# Reshaping a Small Helical Binder Against an ArsR-Type Domain

## The target and its site

The target is an HTH arsR-type domain-containing protein from *Dellaglioa algida*. Proteins of this family are typically DNA-binding transcriptional regulators.

The target sequence is: MEAEELEPRQSEALQEFISNLDILNALADEKRQRLIILLGSRYQRELTVSELVDRMSLSQPAVSHHLKVLKDVGLIDFKQTGLKRFYFLTPDKTLNRLEHLIKMIREGEKLKED

The site is mostly helical. Greasy target residues such as F17, L24, L98, L101 and I105 form much of it, with charged ones such as E30, R34, R106 and E109 among them. A binder therefore has two jobs here: to fill oily ground and to place its charges sensibly.

The binder is a 64-residue miniprotein with three helices.

The starting binder is: GRERLFRLSELLFDVIRKNSGEDDPDEEYGYLILSFFLEAAQSDDEEEIKSVFKAFFKALRSRS

Predicted complex (target, then binder):
């Protein structure tokens, strides 16, 4: 009667989690989490590096580094207007991967409750 | 800490909920999922990650 501790769907969710570690590692840093929260604000969805620096306890090179890490995994992007870059969340592709992972977690939860 | 992760989970699951068309977000559930993801991502050992998954699904069941 005692089989695996994870149900098949839960094991699939584990494998999907492992395949998305790049996104999750980008999100694991406290400073990057704060940057995402700032960019997700209802009041201001697009911010320049200067505006982000004003709201962080970091140097401008450190903020720029964190923005690059987030951009490289597809969580943010920027648009150039004149000499300024305006950063914003770009949820589509990267969050679709997280959405799929969350769905697999939910399906694994339902099977466990069965 | 905890407040930051809770606000982050609200943002991420709000975006995901809009894309999926499902509503009825349980904010505590979203926080638990995000906390689990970030805790599990601290390890590079697949067996350790698997153990965190087992504990997570067990905790979700006992929540109700």
């Amino acid at each position: 009667m005692e089989a695996e501790e994870l149900e098949p769907r839960q094991s699939e969710a584990l494998q999907e989690f492992i395949s998305n570690l790049d996104i999750l590692n980008a999100l694991a840093d406290e400073k990057r989490q704060r940057l995402i929260i700032l960019l997700g604000s209802r009041y201001q969805r697009e911010l320049t590096v200067s505006e982000l620096v004003d709201r962080m306890s970091l140097s401008q090179p450190a903020v720029s580094h964190h923005l690059k890490v987030l951009k490289d995994v597809g969580l943010i992007d920027f648009k150039q207007t004149g000499l300024k870059r305006f950063y914003f969340l770009t949820p589509d592709k990267t969050l679709n991967r997280l959405e799929h992972l969350i769905k697999m977690i939910r399906e694994g939860e339902k099977l466990k409750e069965d | 800490g905890r407040e930051r992760l809770f606000r982050l989970s609200e943002l991420l699951f709000d975006v995901i909920r809009k894309n999926s068309g499902e509503d009825d977000p349980d904010e505590e559930y979203g926080y638990l999922i995000l906390s689990f993801f970030l805790e599990a991502a601290q390890s590079d050992d697949e067996e350790e990650i698997k153990s965190v998954f087992k504990a997570f699904f067990k905790a979700l069941r006992s929540r109700s």

Everything below, structures and outcomes alike, is computed by a model, and nothing has been measured in a laboratory. For the starting design the model does not settle on how the two proteins fit together, so its individual contacts cannot be read. Each step changes the working design, meaning the best one so far, and is compared with it.

## Step 1: L11W

L11 sits in helix 1 of the binder, and its contacts are unresolved. The mutation trades a medium-sized aliphatic side chain for a large, flat aromatic one.

Swap in L11W and the binder is predicted to end up weaker, so the starting sequence remains the working design. The pose stays unresolved. One plausible reason is that tryptophan is too bulky for the space leucine occupies.

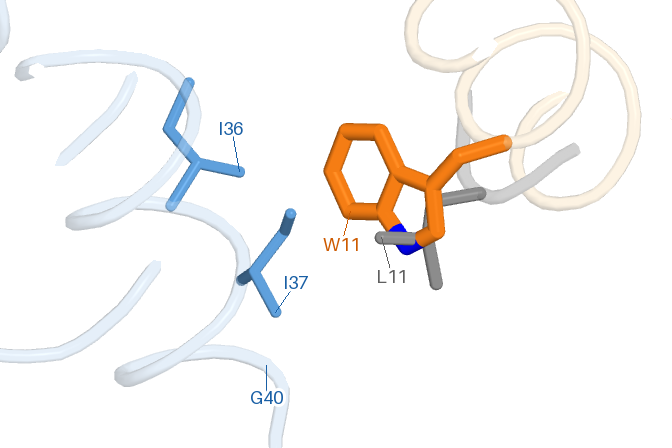
L11W in close-up, with the old side chain in gray, the new one in orange and target residues I36, I37 and G40 in blue. Only one of the repeated predictions is pictured each time, with dashes for its possible hydrogen bonds; the text counts only contacts that most of the models share.

## Step 2: L38A

L38 is in helix 2, again with no readable contacts. Alanine keeps the position nonpolar but removes most of the side chain.

With L38A in place, the target is predicted to be engaged less well than by the working design, which is kept. No new contacts can be read, but the lost greasy bulk may explain the drop.

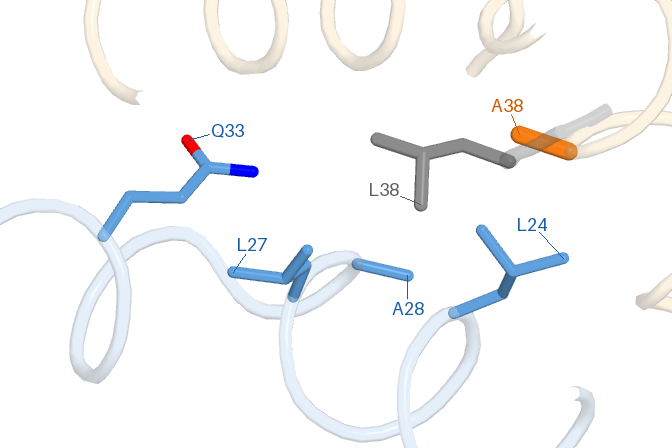
L38A beside target residues L24, L27, A28 and Q33.

## Step 3: L5T + L38I

Two mutations arrive together. In helix 1, L5T replaces a greasy side chain with a smaller one bearing a hydroxyl. In helix 2, L38I keeps the size and oiliness but moves the branch point. Neither leucine has a resolved contact.

Binding after L5T + L38I is expected to be weaker, and the working design stands. The pose is still unclear, and the pair cannot be separated. The polarity brought in by threonine is one possible cause.

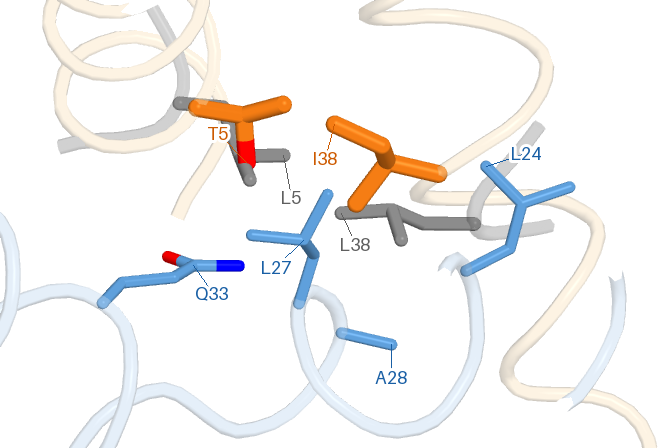
L5T and L38I, drawn with target residues L24, L27, A28 and Q33.

## Step 4: L5T + S64Q

L5T returns, now with S64Q in the loop at the binder's far end, where a longer polar side chain replaces a short one. The model gives no contacts for either original residue.

When L5T + S64Q is introduced into the working design, predicted binding to the target is weakened, and the pair is dropped. Contacts remain unresolved. L5T has now appeared in two losing pairs, which makes it a suspect, though neither pair isolates it.

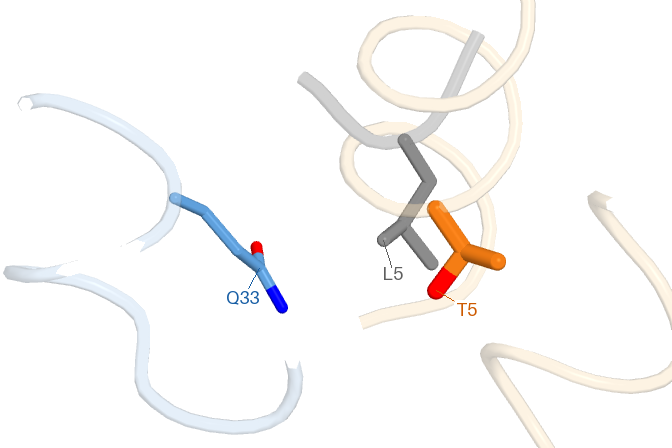
L5T near target residue Q33.

## Step 5: N19R + F57L

N19R, near the end of helix 1, adds a positive charge. F57L, in helix 3, swaps an aromatic ring for a smaller aliphatic side chain. What N19 and F57 touch is not resolved.

The flag on N19R + F57L is a possible affinity loss, as modelled, and the working design does not change. With no contacts to consult, the blame could lie with the added charge, the lost ring or both.

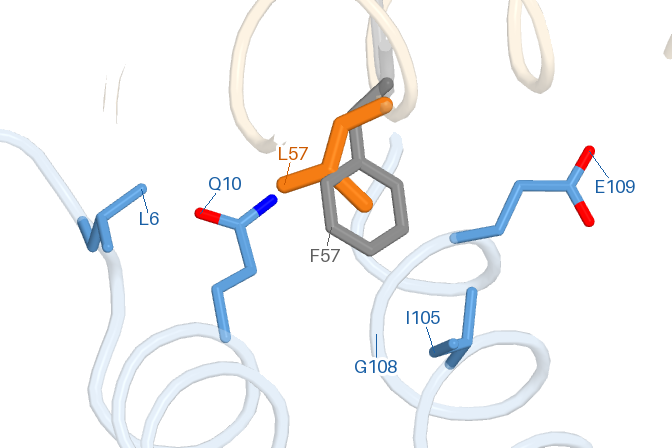
F57L with target residues L6, Q10, I105, G108 and E109.

## Step 6: F13I

F13, in helix 1, has no settled partners. Isoleucine is also greasy, but it is smaller and has no ring.

Taken alone, the F13I variant may well bind the target less tightly than the working design, according to the prediction, so F13 stays. The pose gives no direct explanation. Perhaps the position needs the ring's size or flatness.

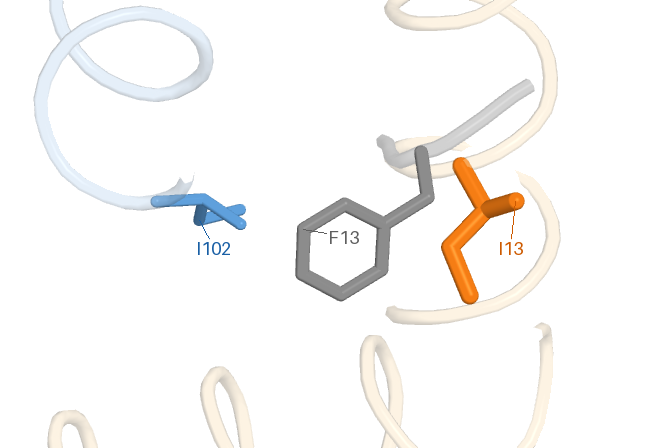
F13I beside target residue I102.

## Step 7: L11F + F57W

Both mutations add bulk. L11F puts an aromatic ring in helix 1, and F57W enlarges the one already in helix 3. The contacts of the original residues are unknown.

Swap in L11F + F57W and the binder is predicted to come out weaker, so neither mutation is kept. The new contacts are unresolved too. Excess size is a reasonable guess, but the pair does not show which position suffers.

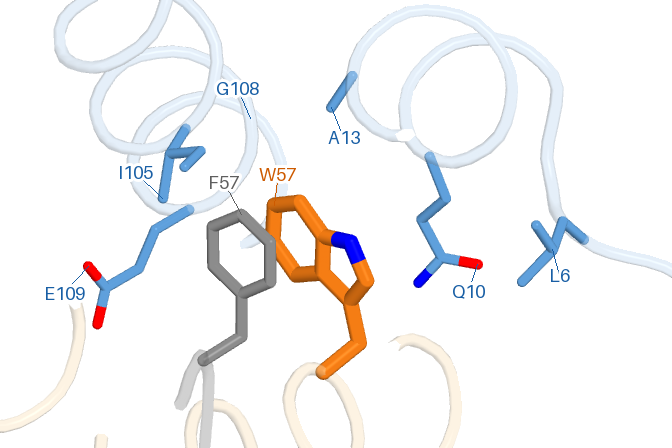
F57W with target residues L6, Q10, A13, I105, G108 and E109.

## Step 8: S20N

S20 lies at the end of helix 1, with no resolved contact. Asparagine is somewhat larger, but it is also polar and uncharged.

With S20N in place, the target is predicted to be engaged about as well as by the working design, which is retained unchanged. The pose offers no detail. The similar character of the two side chains may be why so little happens.

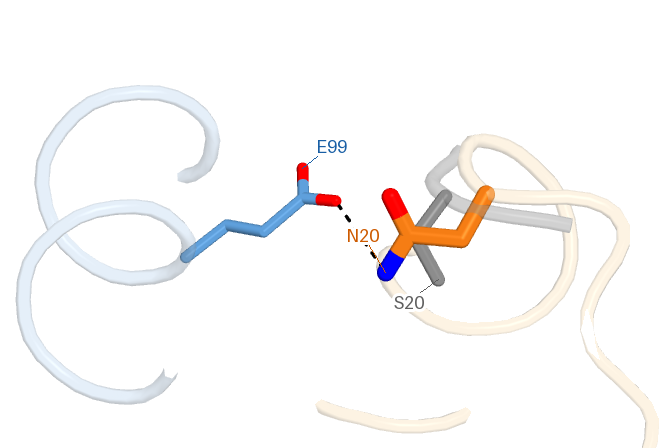
S20N near target residue E99.

## Step 9: A40R + F53I

A40R, in helix 2, replaces a tiny nonpolar side chain with a long, positively charged one. F53I, in helix 3, gives up an aromatic ring for a smaller aliphatic group. Neither original residue has a readable contact.

Binding after A40R + F53I is predicted to be weaker, and the working design carries on. The contacts stay hidden. Arginine's charge and the missing ring are both possible causes.

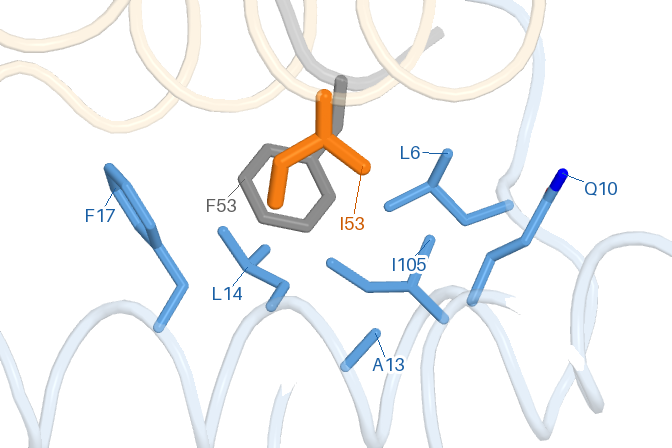
F53I with target residues L6, Q10, A13, L14, F17 and I105.

## Step 10: F37L

F37 sits in helix 2, its contacts unresolved like the rest. Leucine keeps the position greasy while replacing the rigid ring with a smaller, more flexible side chain.

When F37L is introduced into the working design, predicted binding to the target is greatly improved, and F37L is carried forward. The model now settles on a pose, in which L37 nestles against target residues F17, L24, L101 and I105. Leucine probably suits this oily patch better by size and shape.

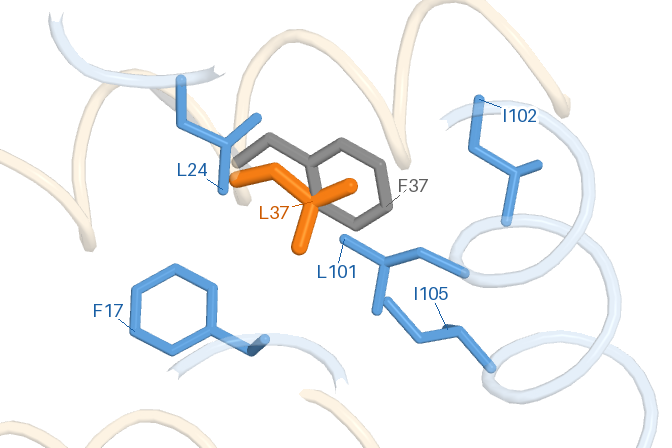
F37L among target residues F17, L24, L101, I102 and I105.

## Step 11: L11F + F57L

Contacts can now be read. Binder L11 rests against target I37 and G40, while F57 covers target Q10, I105 and G108. L11F adds a ring at the first position, and F57L removes one at the second.

The flag on L11F + F57L is a possible affinity loss, and a large one by prediction. The working design keeps both original residues. The confident pose disappears, so no replacement contacts can be named. The two sizes may simply be wrong for their places, but the pair does not divide the blame.

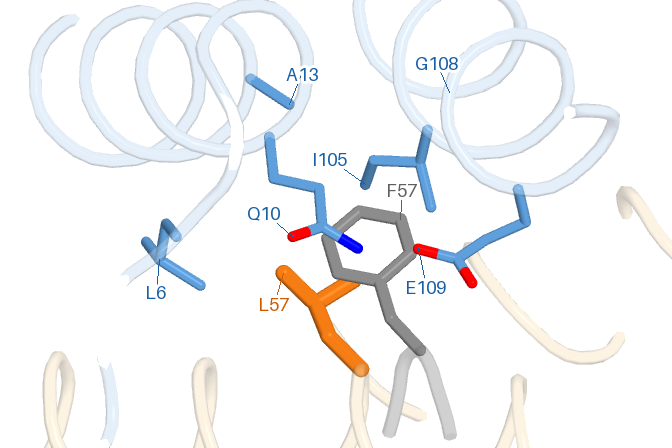
F57L with target residues L6, Q10, A13, I105, G108 and E109.

## Step 12: L37V

This mutation revisits position 37, where leucine touches target F17, L24, L101 and I105. Valine is just as greasy but shorter.

Taken alone, the L37V variant may well bind the target far less tightly than the working design, the model suggests, so L37 remains. The pose is lost again. Valine is probably too short to fill the space that leucine does.

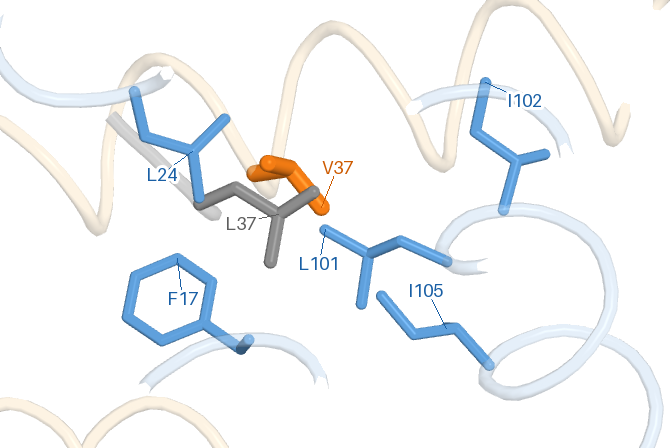
L37V with target residues F17, L24, L101, I102 and I105.

## Step 13: L38A + L60G

L38 packs against target L24 and L27 from helix 2, and L60 lies against target E109 from helix 3. L38A trims the first side chain, and L60G removes the second entirely.

Swap in L38A + L60G and the binder is predicted to end up much weaker, so both leucines stay. No confident pose survives. Lost greasy contact is the likely theme. L38A also lost on its own earlier, but the share due to L60G is unknown.

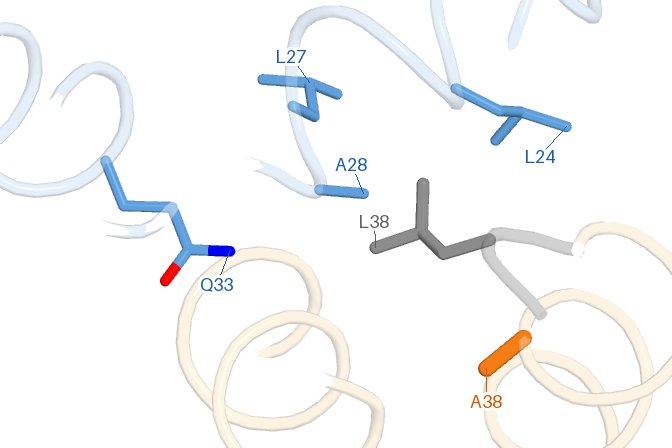
L38A beside target residues L24, L27, A28 and Q33.

## Step 14: V15L + Y29E

V15, in helix 1, touches target P91 and L95. Y29, in helix 2, lies against target R106 and hydrogen-bonds to target E109. V15L lengthens a greasy side chain, and Y29E replaces an aromatic residue with a negatively charged one.

With V15L + Y29E in place, the target is predicted to be engaged far better than by the working design, and both mutations are carried forward. L15 keeps L95 but gives up P91, while neighboring I16 gains contact with L95. E29 forms a salt bridge with R106, though it also sits near the like-charged E109. The new salt bridge may help, but the two mutations are never tested apart.

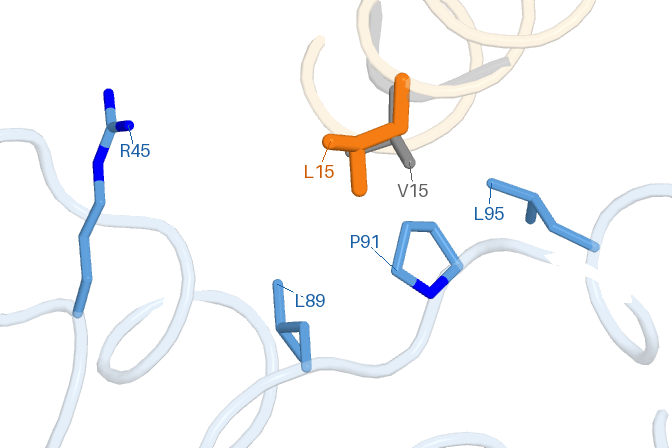
V15L with target residues R45, L89, P91 and L95.

## Step 15: R4S + L37V

R4, in helix 1, packs against target E30, Q33 and R34. It forms a salt bridge with E30 and a hydrogen bond to Q33, with the like charge of R34 close by. L37 still covers F17, L24, L101 and I105. R4S swaps a long charged side chain for a short polar one, and L37V shortens the greasy one.

Binding after R4S + L37V is predicted to be weaker, and the working design is unchanged. S4 keeps only the hydrogen bond to Q33, and V37 loses I105. Elsewhere, F13 lets go of I102 and L38 of L24, despite a few gains, including a backbone hydrogen bond from G1 to E30. The thinner greasy packing is a likely cause, though two mutations are in play.

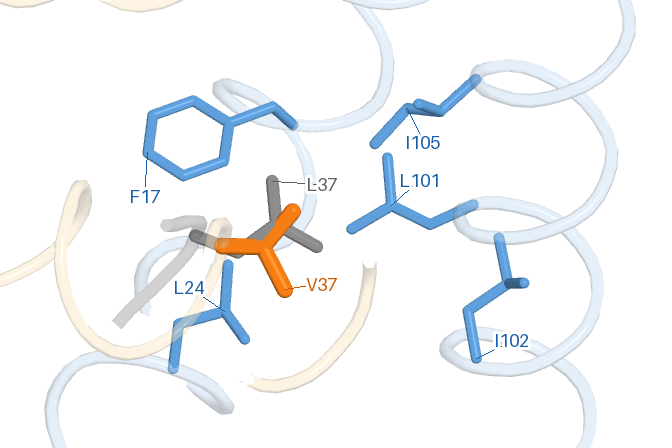
L37V with target residues F17, L24, L101, I102 and I105.

## Step 16: R4S

Here R4S stands by itself, giving up the same arginine contacts with target E30, Q33 and R34.

When R4S is introduced into the working design, predicted binding to the target is left essentially unchanged, and R4 is retained. S4 holds the hydrogen bond to Q33, and the backbone of G1 again bonds to E30. That bond, along with relief from R34's like charge, may offset the lost salt bridge. The result also suggests that L37V accounts for most of the previous step's loss.

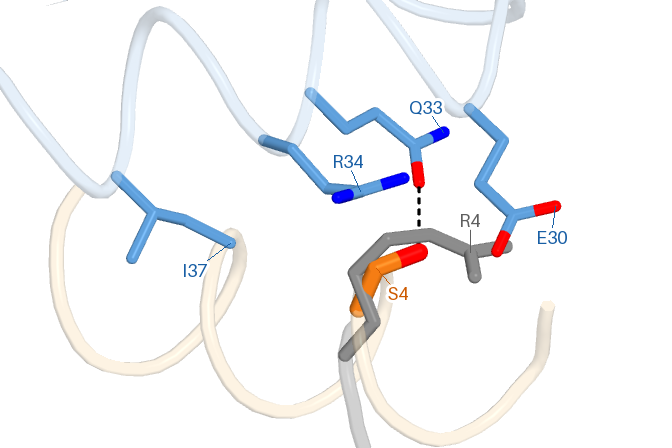
R4S near target residues E30, Q33, R34 and I37.

## The final design

The best design is the start plus F37L, V15L and Y29E. It is predicted to be far better than the start, and its modelled pose is confident.

The final sequence is: GRERLFRLSELLFDLIRKNSGEDDPDEEEGYLILSFLLEAAQSDDEEEIKSVFKAFFKALRSRS

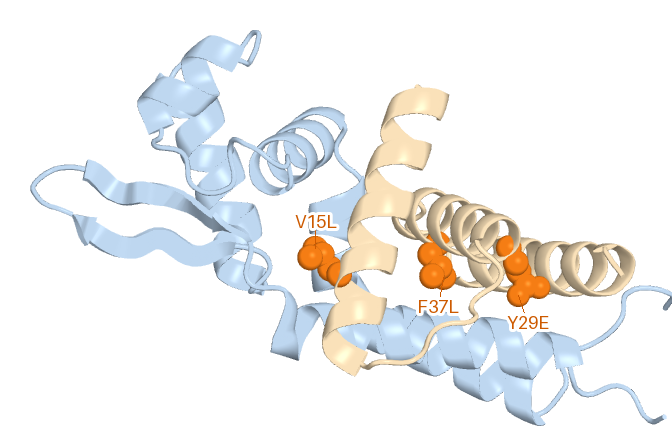
The whole final complex, with the target in pale blue, the binder in pale orange and the side chains that differ from the start as orange spheres.

## What this target wants from a binder

The predictions favor a greasy core with side chains of particular sizes. Position 37 is the clearest case: leucine does well against target F17, L24, L101 and I105, while phenylalanine and valine both fare much worse. Position 38 also favors leucine, which meets L24, L27 and A28. Alanine loses there by itself, while isoleucine was tried only alongside L5T.

On helix 1, L11 is best left alone, since tryptophan loses on its own and phenylalanine loses in company. F13, against I102, is favored over isoleucine. On helix 3, phenylalanine looks best at 57, near L6, Q10, I105 and G108, although its leucine and tryptophan replacements always came with partners. F53, which meets L14, F17 and I105, carries the same doubt.

Charge seems to matter more at some places than at others. A negative residue at 29 can pair with target R106, and leucine at 15 can rest on L95, but their benefit is known only jointly. R4 appears replaceable by serine despite its salt bridge with E30, and S20 tolerates asparagine.

What the predictions advise against is trimming the central leucines, forcing bulk in at position 11, or assuming that one greasy residue can stand in for another.